# Reading an interface: a minibinder against an ADP-ribosyltransferase domain

One arginine in a loop of the target stands out: the starting binder reaches it from both ends of its chain, with an acidic side chain, an asparagine and two stretches of backbone. The target is the ADP ribosyltransferase domain-containing protein from *Methanospirillum hungatei*, and the binder is a 66-residue minibinder. Every structure and every outcome here comes from computation; nothing has been measured.

Target sequence: MYLHIANIDSSFNKPDSITTERNNHFFGLGIEKAKDIIKDGAYHEPAYRSSSLDLSTAYGFAAKERDESGFCNVFMFQTPPGTKALSLGDGEYEYLMPRGEEYVVGDIFNADRFEYKHTDYGVERVTPLEKVRMILLKRVIR

Starting binder sequence: EKVVYDEFGRPVAKLVIRDDRSVLTLYNLRTGNEERLTFPLDPDTGEPIIAVETDEDGNLKIYKRR

The two are predicted to dock like this:
């Protein structure tokens, strides 16, 4: 994305950047970054954190790196209605958070299997995926 | 099985014991997709290692079971 920082920052001041529903946001990170965040118990994002409302989308990014036990790392946080979050509008239900968001690590779960059920050309499918570590985050509200 | 609902009565999560494992389903109400995570049961108690509920603000709460 080549957008100028000033243009992105000003987009968060517009009314349509305010969410109207409660959302679960997911994003994936590589092993070393995830390990640092878990060790610190906190995550500071100096840029605009991109996330998806679909866990499967975040899994795709996370699954590029797996630990020795086969787990990739997916982070999850929730936003109430009225949250500043910029929709990217590409049908993937992706959002950007404002710059400089901070998170505290909560519980961590190792799932032995991840699957998602979806419709493909009118047919329901279950796509089996592999192990995923879910790291729950709480946004720090200043 | 336990189903957790939002403030409008729509399901947002489900936790089920199936085939000696627990399965957490997260419902994406925007896409209609279901995302299922499978966890082992606690080997000592045979119960799920996670729990789900709605907190007083309507947020989905997922946490480790004691």
């Amino acid at each position: 994305m080549y957008l100028h920082i000033a243009n992105i920052d000003s987009s968060f001041n517009k009314p349509d950047s305010i969410t109207t529903e409660r959302n679960n946001h997911f994003f994936g990170l590589g092993i070393e970054k995830a390990k640092d965040i878990i060790k610190d118990g906190a995550y500071h994002e100096p840029a605009y954190r991109s996330s998806s409302l679909d866990l499967s989308t975040a899994y795709g990014f996370a699954a590029k790196e797996r630990d020795e036990s086969g787990f990739c790392n997916v982070f999850m946080f929730q936003t109430p209605p009225g949250t500043k979050a910029l929709s990217l509008g590409d049908g993937e239900y992706e959002y950007l958070m404002p710059r400089g968001e901070e998170y505290v690590v909560g519980d961590i779960f190792n799932a032995d299997r991840f699957e998602y059920k979806h419709t493909d050309y009118g047919v329901e499918r279950v796509t089996p995926l592999e192990k995923v570590r879910m790291i729950l985050l709480k946004r720090v509200i200043r | 099985e336990k189903v957790v609902y939002d403030e409008f009565g729509r399901p947002v999560a489900k936790l089920v014991i199936r085939d000696d494992r627990s399965v957490l389903t997260l419902y994406n109400l925007r896409t209609g997709n279901e995302e299922r995570l499978t966890f082992p049961l606690d080997p000592d108690t045979g119960e799920p290692i996670i729990a789900v509920e709605t907190d007083e603000d309507g947020n989905l709460k997922i946490y480790k079971r004691r």

That arginine is the target's Arg22. The binder's Glu7 forms a salt bridge with it, and Asp57, Gly58 and Asn59 add hydrogen bonds. Elsewhere, the binder's strand 4 (residues 32 to 39) pairs with the target strand running from Asp112 to Lys117, while Leu37 and Phe39 supply greasy contacts. Each candidate below changes the running best, which is the starting design at first. Try to answer each question before reading on.

## Strand 4 and the Arg22 loop

How does the Arg36Leu/Phe39His/Gly58Ala candidate fare against the target compared with the running best?

Prediction: it fares far worse, so the running best stays. Before the change, the binder's Arg36 lies along the target's Lys117, Phe39 packs against Phe109, Asn110 and Ala111, and Gly58 offers a backbone hydrogen bond to Arg22. The model finds no reliable placement for the new version. One plausible factor is that histidine, more polar than phenylalanine, suits the greasy patch less, but the three replacements can't be separated.

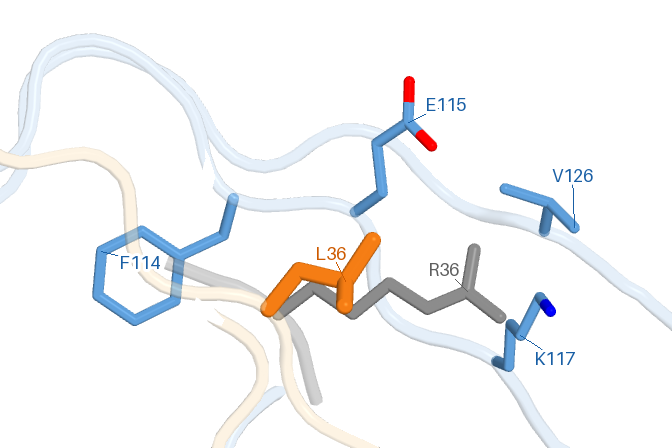
Close-up of Arg36Leu, with the old side chain gray, the new one orange and the target's Phe114, Glu115, Lys117 and Val126 blue. Throughout, dashed lines are the polar contacts of just the one model drawn; only those that persist from model to model count as bonds in the text.

Is Glu7Val/Ile50Leu/Leu60Asp bad news for the binding of the binder?

Prediction: yes, very bad news, and none of it is kept. Val7 loses the salt bridge to the target's Arg22 and only grazes Pro81. Leu50 still packs on Phe109, as Ile50 did. The backbone hydrogen bond at position 60 moves from Gln78 to Arg22, and the whole binder shifts, costing Asn28 its bonds to Leu53 and Asp54. A likely contributor is that valine has no charge to offer Arg22.

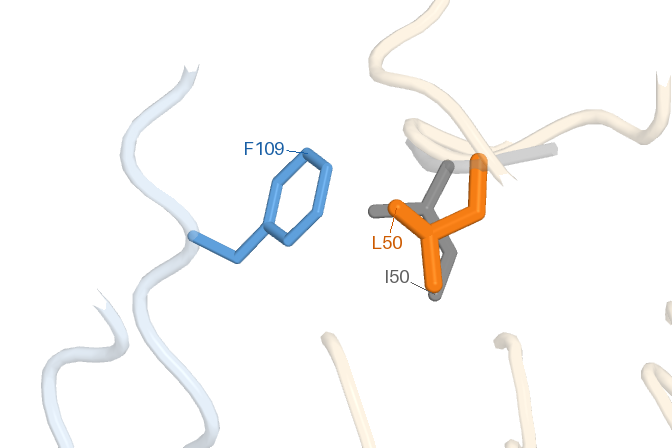
Close-up of Ile50Leu beside the target's Phe109.

Does Glu7Arg/Arg30Glu/Phe39His render the binder less effective at binding the target?

Prediction: yes, less effective, and the running best is unchanged. Arg7 no longer holds the target's Arg22, perhaps because two positive charges repel. Glu30 loses the hydrogen bonds that Arg30 made to Asn23 and Tyr95, and His39 keeps only a light touch on Phe109 and Asn110. The binder's Asp57 also lets go of Arg22. The shares of blame remain unknown.

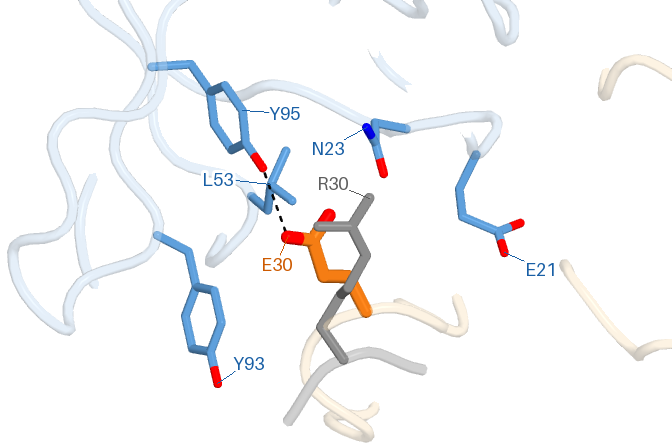
Close-up of Arg30Glu near the target's Glu21, Asn23, Leu53, Tyr93 and Tyr95.

## The Arg30 loop and the Lys117 side

A quick one: does Arg30Phe, on its own, make the binder bind the target better?

Prediction: no, binding stays about the same, and arginine is retained. Phe30 gives up the hydrogen bonds to the target's Asn23 and Tyr95 but packs against Glu21, Asn23, Leu53 and Tyr93. Some contacts from the binder's Asn28 and Glu35 disappear too. Aromatic packing on Tyr93 may roughly repay the lost polar bonds.

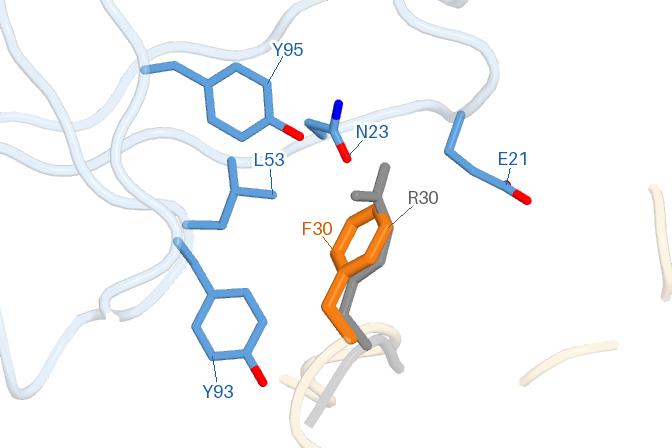
Close-up of Arg30Phe near the target's Glu21, Asn23, Leu53, Tyr93 and Tyr95.

Does Arg36His/Ile62Leu/Lys64Phe weaken or strengthen the grip of this binder on the target?

Prediction: it weakens it greatly, and all three replacements are dropped. In the running best, Ile62 packs on the target's Met76 and Phe109, while Lys64 bonds through its backbone to Asp107 and lies against Asp107 and Phe109. No trustworthy placement emerges for the altered binder. Losing a positive charge beside Asp107 could matter, though nothing here isolates that effect.

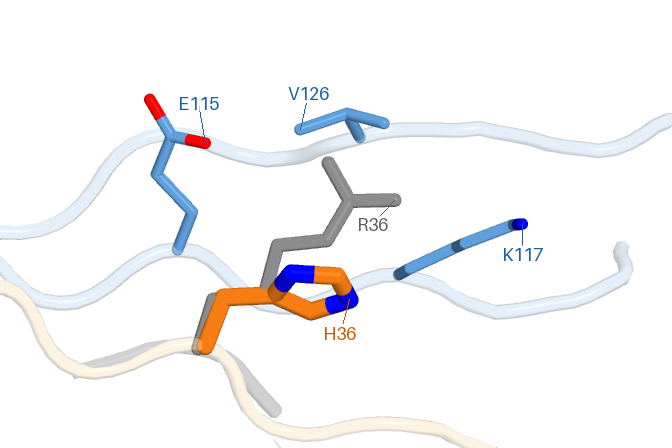
Close-up of Arg36His near the target's Glu115, Lys117 and Val126.

Is the Arg36Tyr candidate a stronger or weaker binder than the running best?

Prediction: stronger, so Tyr36 is carried forward. The backbone pairing with the target's Glu115 survives, and the new side chain packs on both Glu115 and Lys117. The old arginine sat close to Lys117, like charge beside like charge. Removing that repulsion while adding a broad aromatic surface is a reasonable explanation, and here the replacement stands alone, so the predicted gain is its own.

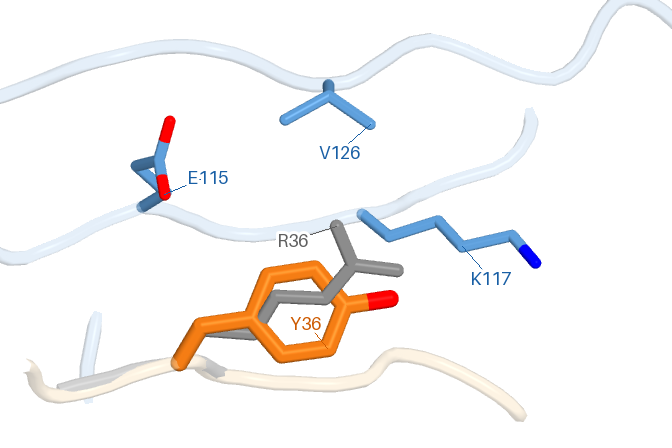
Close-up of Arg36Tyr near the target's Glu115, Lys117 and Val126.

## The greasy center and its surroundings

With Tyr36 in place, how does the Arg30Glu/Leu37Lys/Arg66Ser candidate fare against the running best?

Prediction: it fares far worse and is set aside. The binder's Leu37 had been packing on the target's Ala111 and Phe114; Arg66 had no steady contact to lose. The new version has no dependable modelled position. Placing a charged lysine among hydrophobic neighbors is a likely problem, although Arg30Glu changes at the same time.

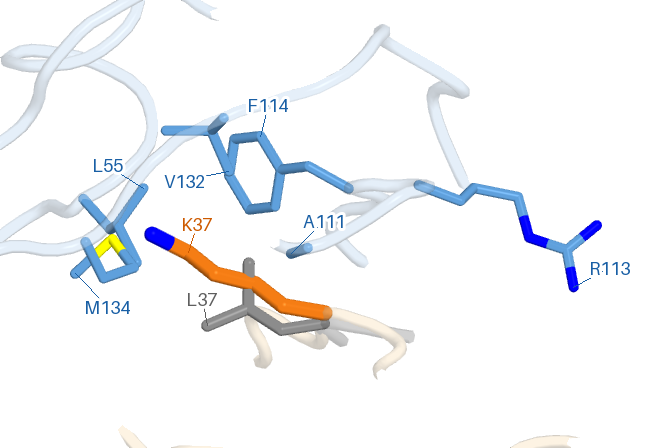
Close-up of Leu37Lys, laid onto the earlier design's pose, with the target's Leu55, Ala111, Arg113, Phe114, Val132 and Met134.

Is Phe8Asp bad news for the binding of the binder?

Prediction: neither good nor bad, and Phe8 stays. This loop residue has no steady contact with the target either before or after the replacement. That fits the flat result: a large change in character, from greasy to charged, has little to act on here.

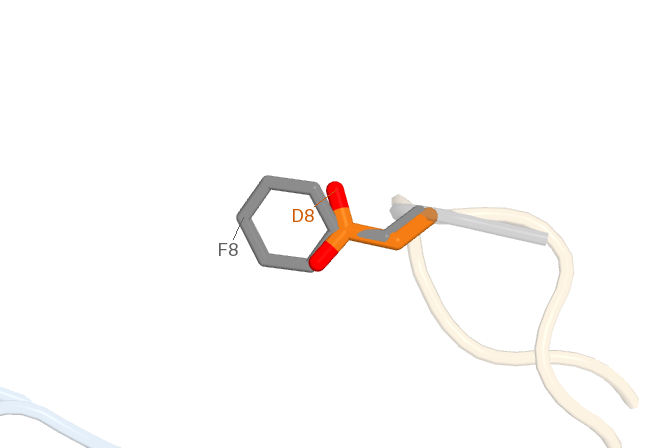
Close-up of Phe8Asp, with no target residue near enough to be drawn.

Does Asn28Lys/Glu34Arg/Phe39Met render the binder less effective at binding the target?

Prediction: yes, much less effective, and the running best stands. Asn28 had bonded to the target's Leu53 backbone and to Asp54, Glu34 had packed on Lys117, and Phe39 had covered Phe109, Asn110 and Ala111. The replacement contacts can't be read with any certainty. Arg34 would bring a positive charge toward Lys117, a plausible but unproven source of trouble.

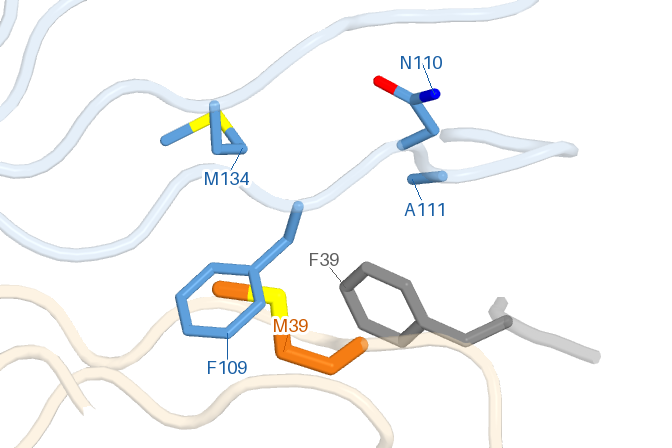
Close-up of Phe39Met, laid onto the earlier design's pose, with the target's Phe109, Asn110, Ala111 and Met134.

## Strand 4 and its flanks

Does Arg30Gln/Glu34Asp/Leu60Phe make the binder bind the target better?

Prediction: no, it binds far worse, so nothing is adopted. Yet most contacts persist. Gln30 keeps its bond to the target's Asn23 but loses Tyr95, Asp34 still pairs with and packs on Lys117, and Phe60 even adds packing on Met76 and Gln78. The contacts do not account for so large a drop.

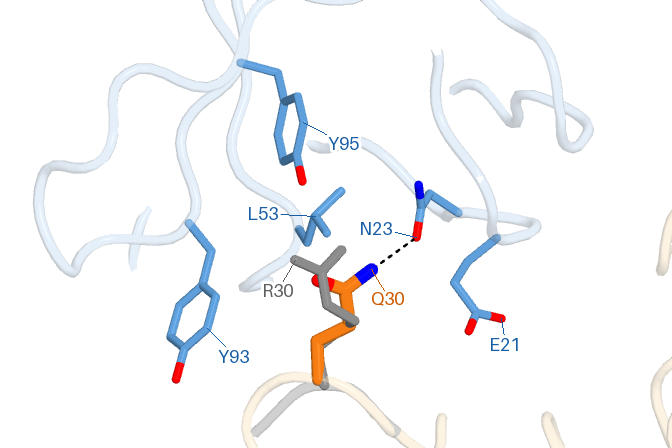
Close-up of Arg30Gln near the target's Glu21, Asn23, Leu53, Tyr93 and Tyr95.

Does Leu26Tyr/Asn33Asp/Leu37Phe weaken or strengthen the grip of the binder on the target?

Prediction: it weakens it severely, and the running best is kept. Leu26 had packed on the target's Phe26, Asn33 on His118, and Leu37 on Ala111 and Phe114. The model cannot place the changed binder convincingly. Phenylalanine is hydrophobic like leucine but bulkier, so a poor fit at position 37 is possible; the other two replacements could be just as responsible.

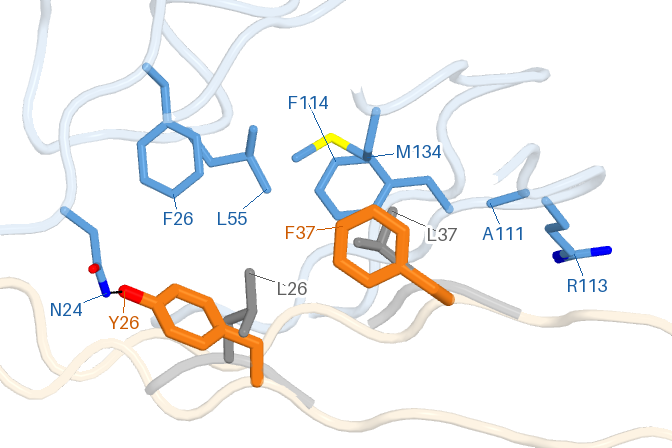
Close-up of Leu37Phe and Leu26Tyr near the target's Asn24, Phe26, Leu55, Ala111, Arg113, Phe114 and Met134.

Is the Thr38Asp candidate a stronger or weaker binder than the running best?

Prediction: far weaker, so Thr38 remains. This is a single replacement, yet the listed contacts look healthy: the backbone still pairs with the target's Asp112 and Arg113, and the side chain still packs on Arg113. The binder's Asn33 and Glu34 even gain contacts with Tyr116 and Lys117. The cause is not visible in the contacts.

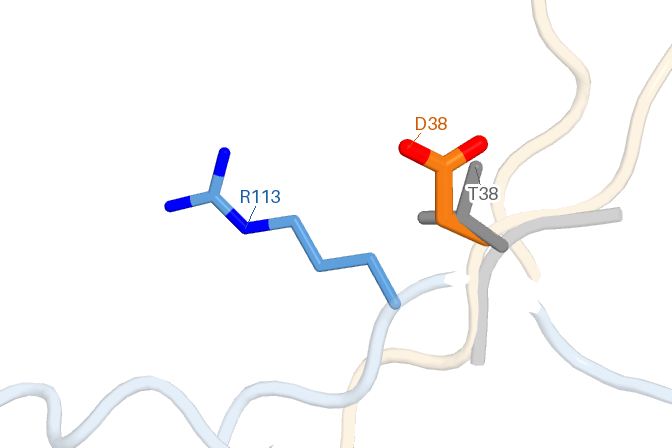
Close-up of Thr38Asp beside the target's Arg113.

## The Asp54 corner and the chain ends

How does the Thr31Ser/Glu35Ser/Ile49Leu candidate fare compared with the running best?

Prediction: it fares better, and all three replacements are carried forward. Ser31 keeps the packing on the target's Tyr93, and position 49 touches nothing steadily in either version. Ser35 still packs on Leu55 and Phe114 but gives up a hydrogen bond to the Leu55 backbone. It also takes a negative charge away from Asp54, which may ease repulsion, though the gain belongs to the trio.

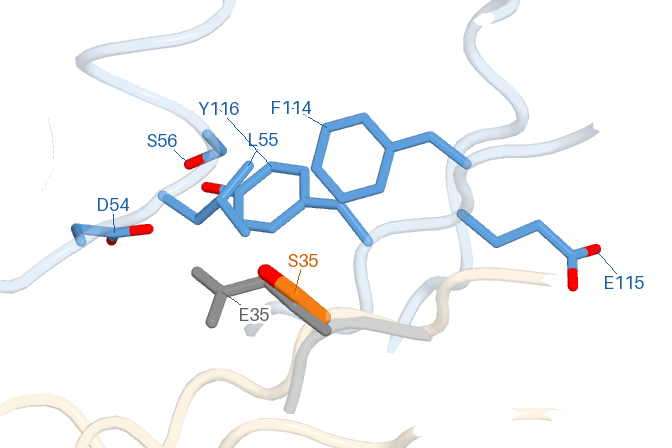
Close-up of Glu35Ser near the target's Asp54, Leu55, Ser56, Phe114, Glu115 and Tyr116.

Is Glu34Tyr/Asp57Tyr/Asn59Tyr bad news for the binding of the binder?

Prediction: yes, it is bad news, and the three tyrosines are not kept. Tyr34 still pairs with and packs on the target's Lys117, and Tyr57 keeps its backbone bond to Arg22. The clear change is at position 59, where asparagine's hydrogen bond to Arg22 gives way to packing on Arg22 and Pro80. Losing that polar partner may contribute.

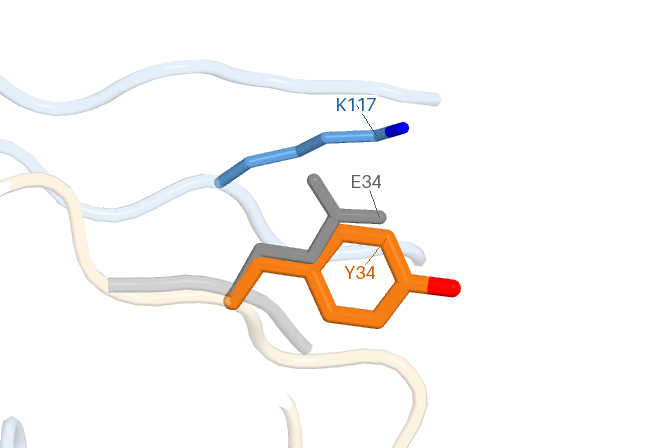
Close-up of Glu34Tyr beside the target's Lys117.

Does Phe8Leu/Leu29Pro/Asp57Glu render the binder less effective at binding the target?

Prediction: no, more effective, and all three join the running best. Their direct contacts hardly change: Leu8 lightly brushes the target's Glu21, Pro29 touches nothing steadily, and Glu57 preserves both the acidic charge and the backbone bond to Arg22. Elsewhere, the binder's Arg30 gains a salt bridge with Glu21, while Glu34 and Lys64 lose some contacts. Which replacement matters is unresolved.

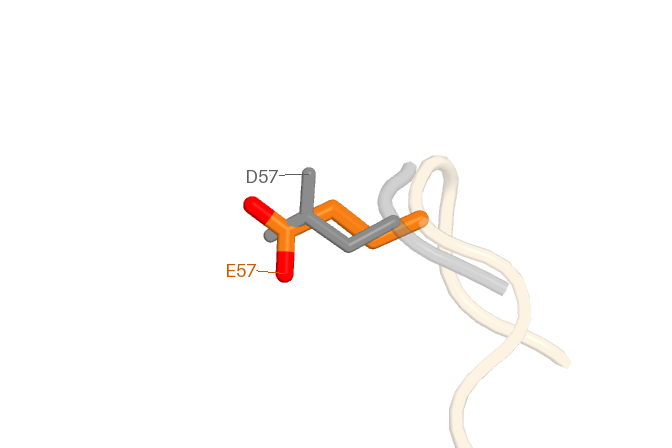
Close-up of Asp57Glu, with no target residue near enough to be drawn.

## The Arg30 loop and the Leu37 pocket

Does Asn28Arg/Arg30Asn/Lys64Glu make the binder bind the target better?

Prediction: no, it binds far worse, and the running best is untouched. The binder shifts. Arg28 loses the hydrogen bond to the target's Asp54, Asn30 only skims Glu21, and Glu64 loses its bond to the Ile108 backbone. Neutral asparagine cannot replace arginine's salt bridge with Glu21, which is probably part of the loss.

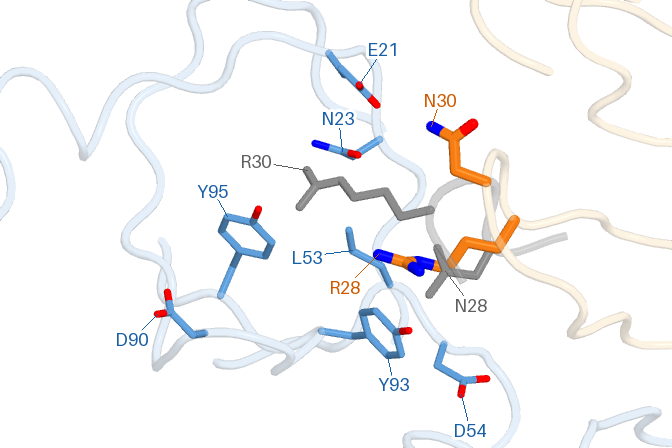
Close-up of Arg30Asn and Asn28Arg near the target's Glu21, Asn23, Leu53, Asp54, Asp90, Tyr93 and Tyr95.

Does Leu37Ile, alone, weaken or strengthen the grip of this binder on the target?

Prediction: it weakens it greatly, so Leu37 stays. Leucine packs on the target's Ala111, Phe114, Val132 and Met134; isoleucine keeps only Phe114. The binder's Arg30 also loses its salt bridge with Glu21. Both side chains are equally greasy, so the difference probably lies in shape.

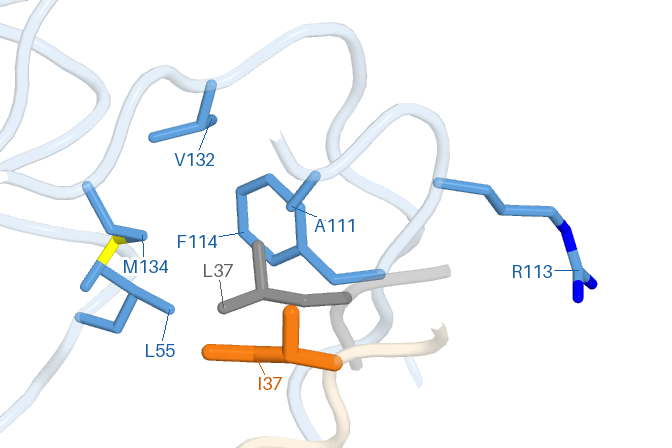
Close-up of Leu37Ile near the target's Leu55, Ala111, Arg113, Phe114, Val132 and Met134.

## The overall best and what this target wants

The overall best is the Phe8Leu/Leu29Pro/Asp57Glu candidate, which also carries Arg36Tyr and Thr31Ser/Glu35Ser/Ile49Leu. It is predicted to bind far better than the starting design.

Final binder sequence: EKVVYDELGRPVAKLVIRDDRSVLTLYNPRSGNESYLTFPLDPDTGEPLIAVETDEEGNLKIYKRR

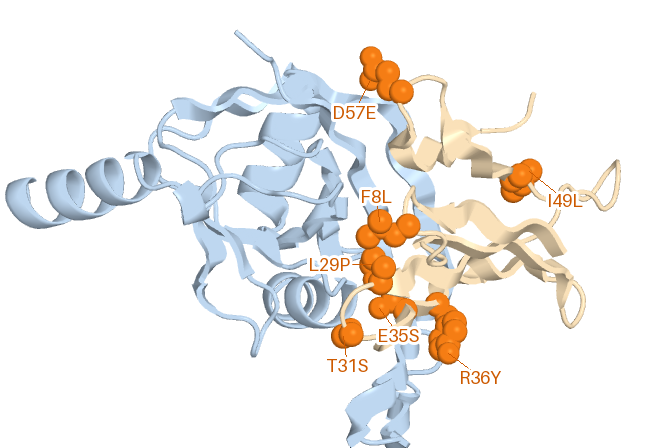
The whole final complex, with the target pale blue, the binder pale orange and the side chains that differ from the start shown as orange spheres.

The predictions favor a binder whose strand 4 pairs with the target's Asp112 to Lys117 strand and sends Leu37 into the pocket of Ala111, Phe114, Val132 and Met134. Leucine looks hard to replace: isoleucine alone is costly, and lysine and phenylalanine appear only in failing combinations. Phe39 suits the patch around Phe109, with histidine and methionine likewise seen only in losing company. Thr38 should not become aspartate, even though the contacts don't say why.

At position 36, beside Lys117, tyrosine is the clearest predicted gain; leucine and histidine came in losing groups. At position 35, small, neutral serine belongs to a winning trio and avoids crowding Asp54 with another negative charge.

Around the target's Arg22, the predictions favor an acid at position 7 and asparagine at 59, with an acid at 57 also serving well. Arg30 can reach Glu21, Asn23 and Tyr95; phenylalanine matched it in an earlier background, whereas glutamate, glutamine and asparagine appeared only in losing combinations. Asn28 suits Asp54 better than lysine or arginine seem to, with the same caution about mixed replacements. Above all, avoid placing charge in the greasy center or like charges face to face.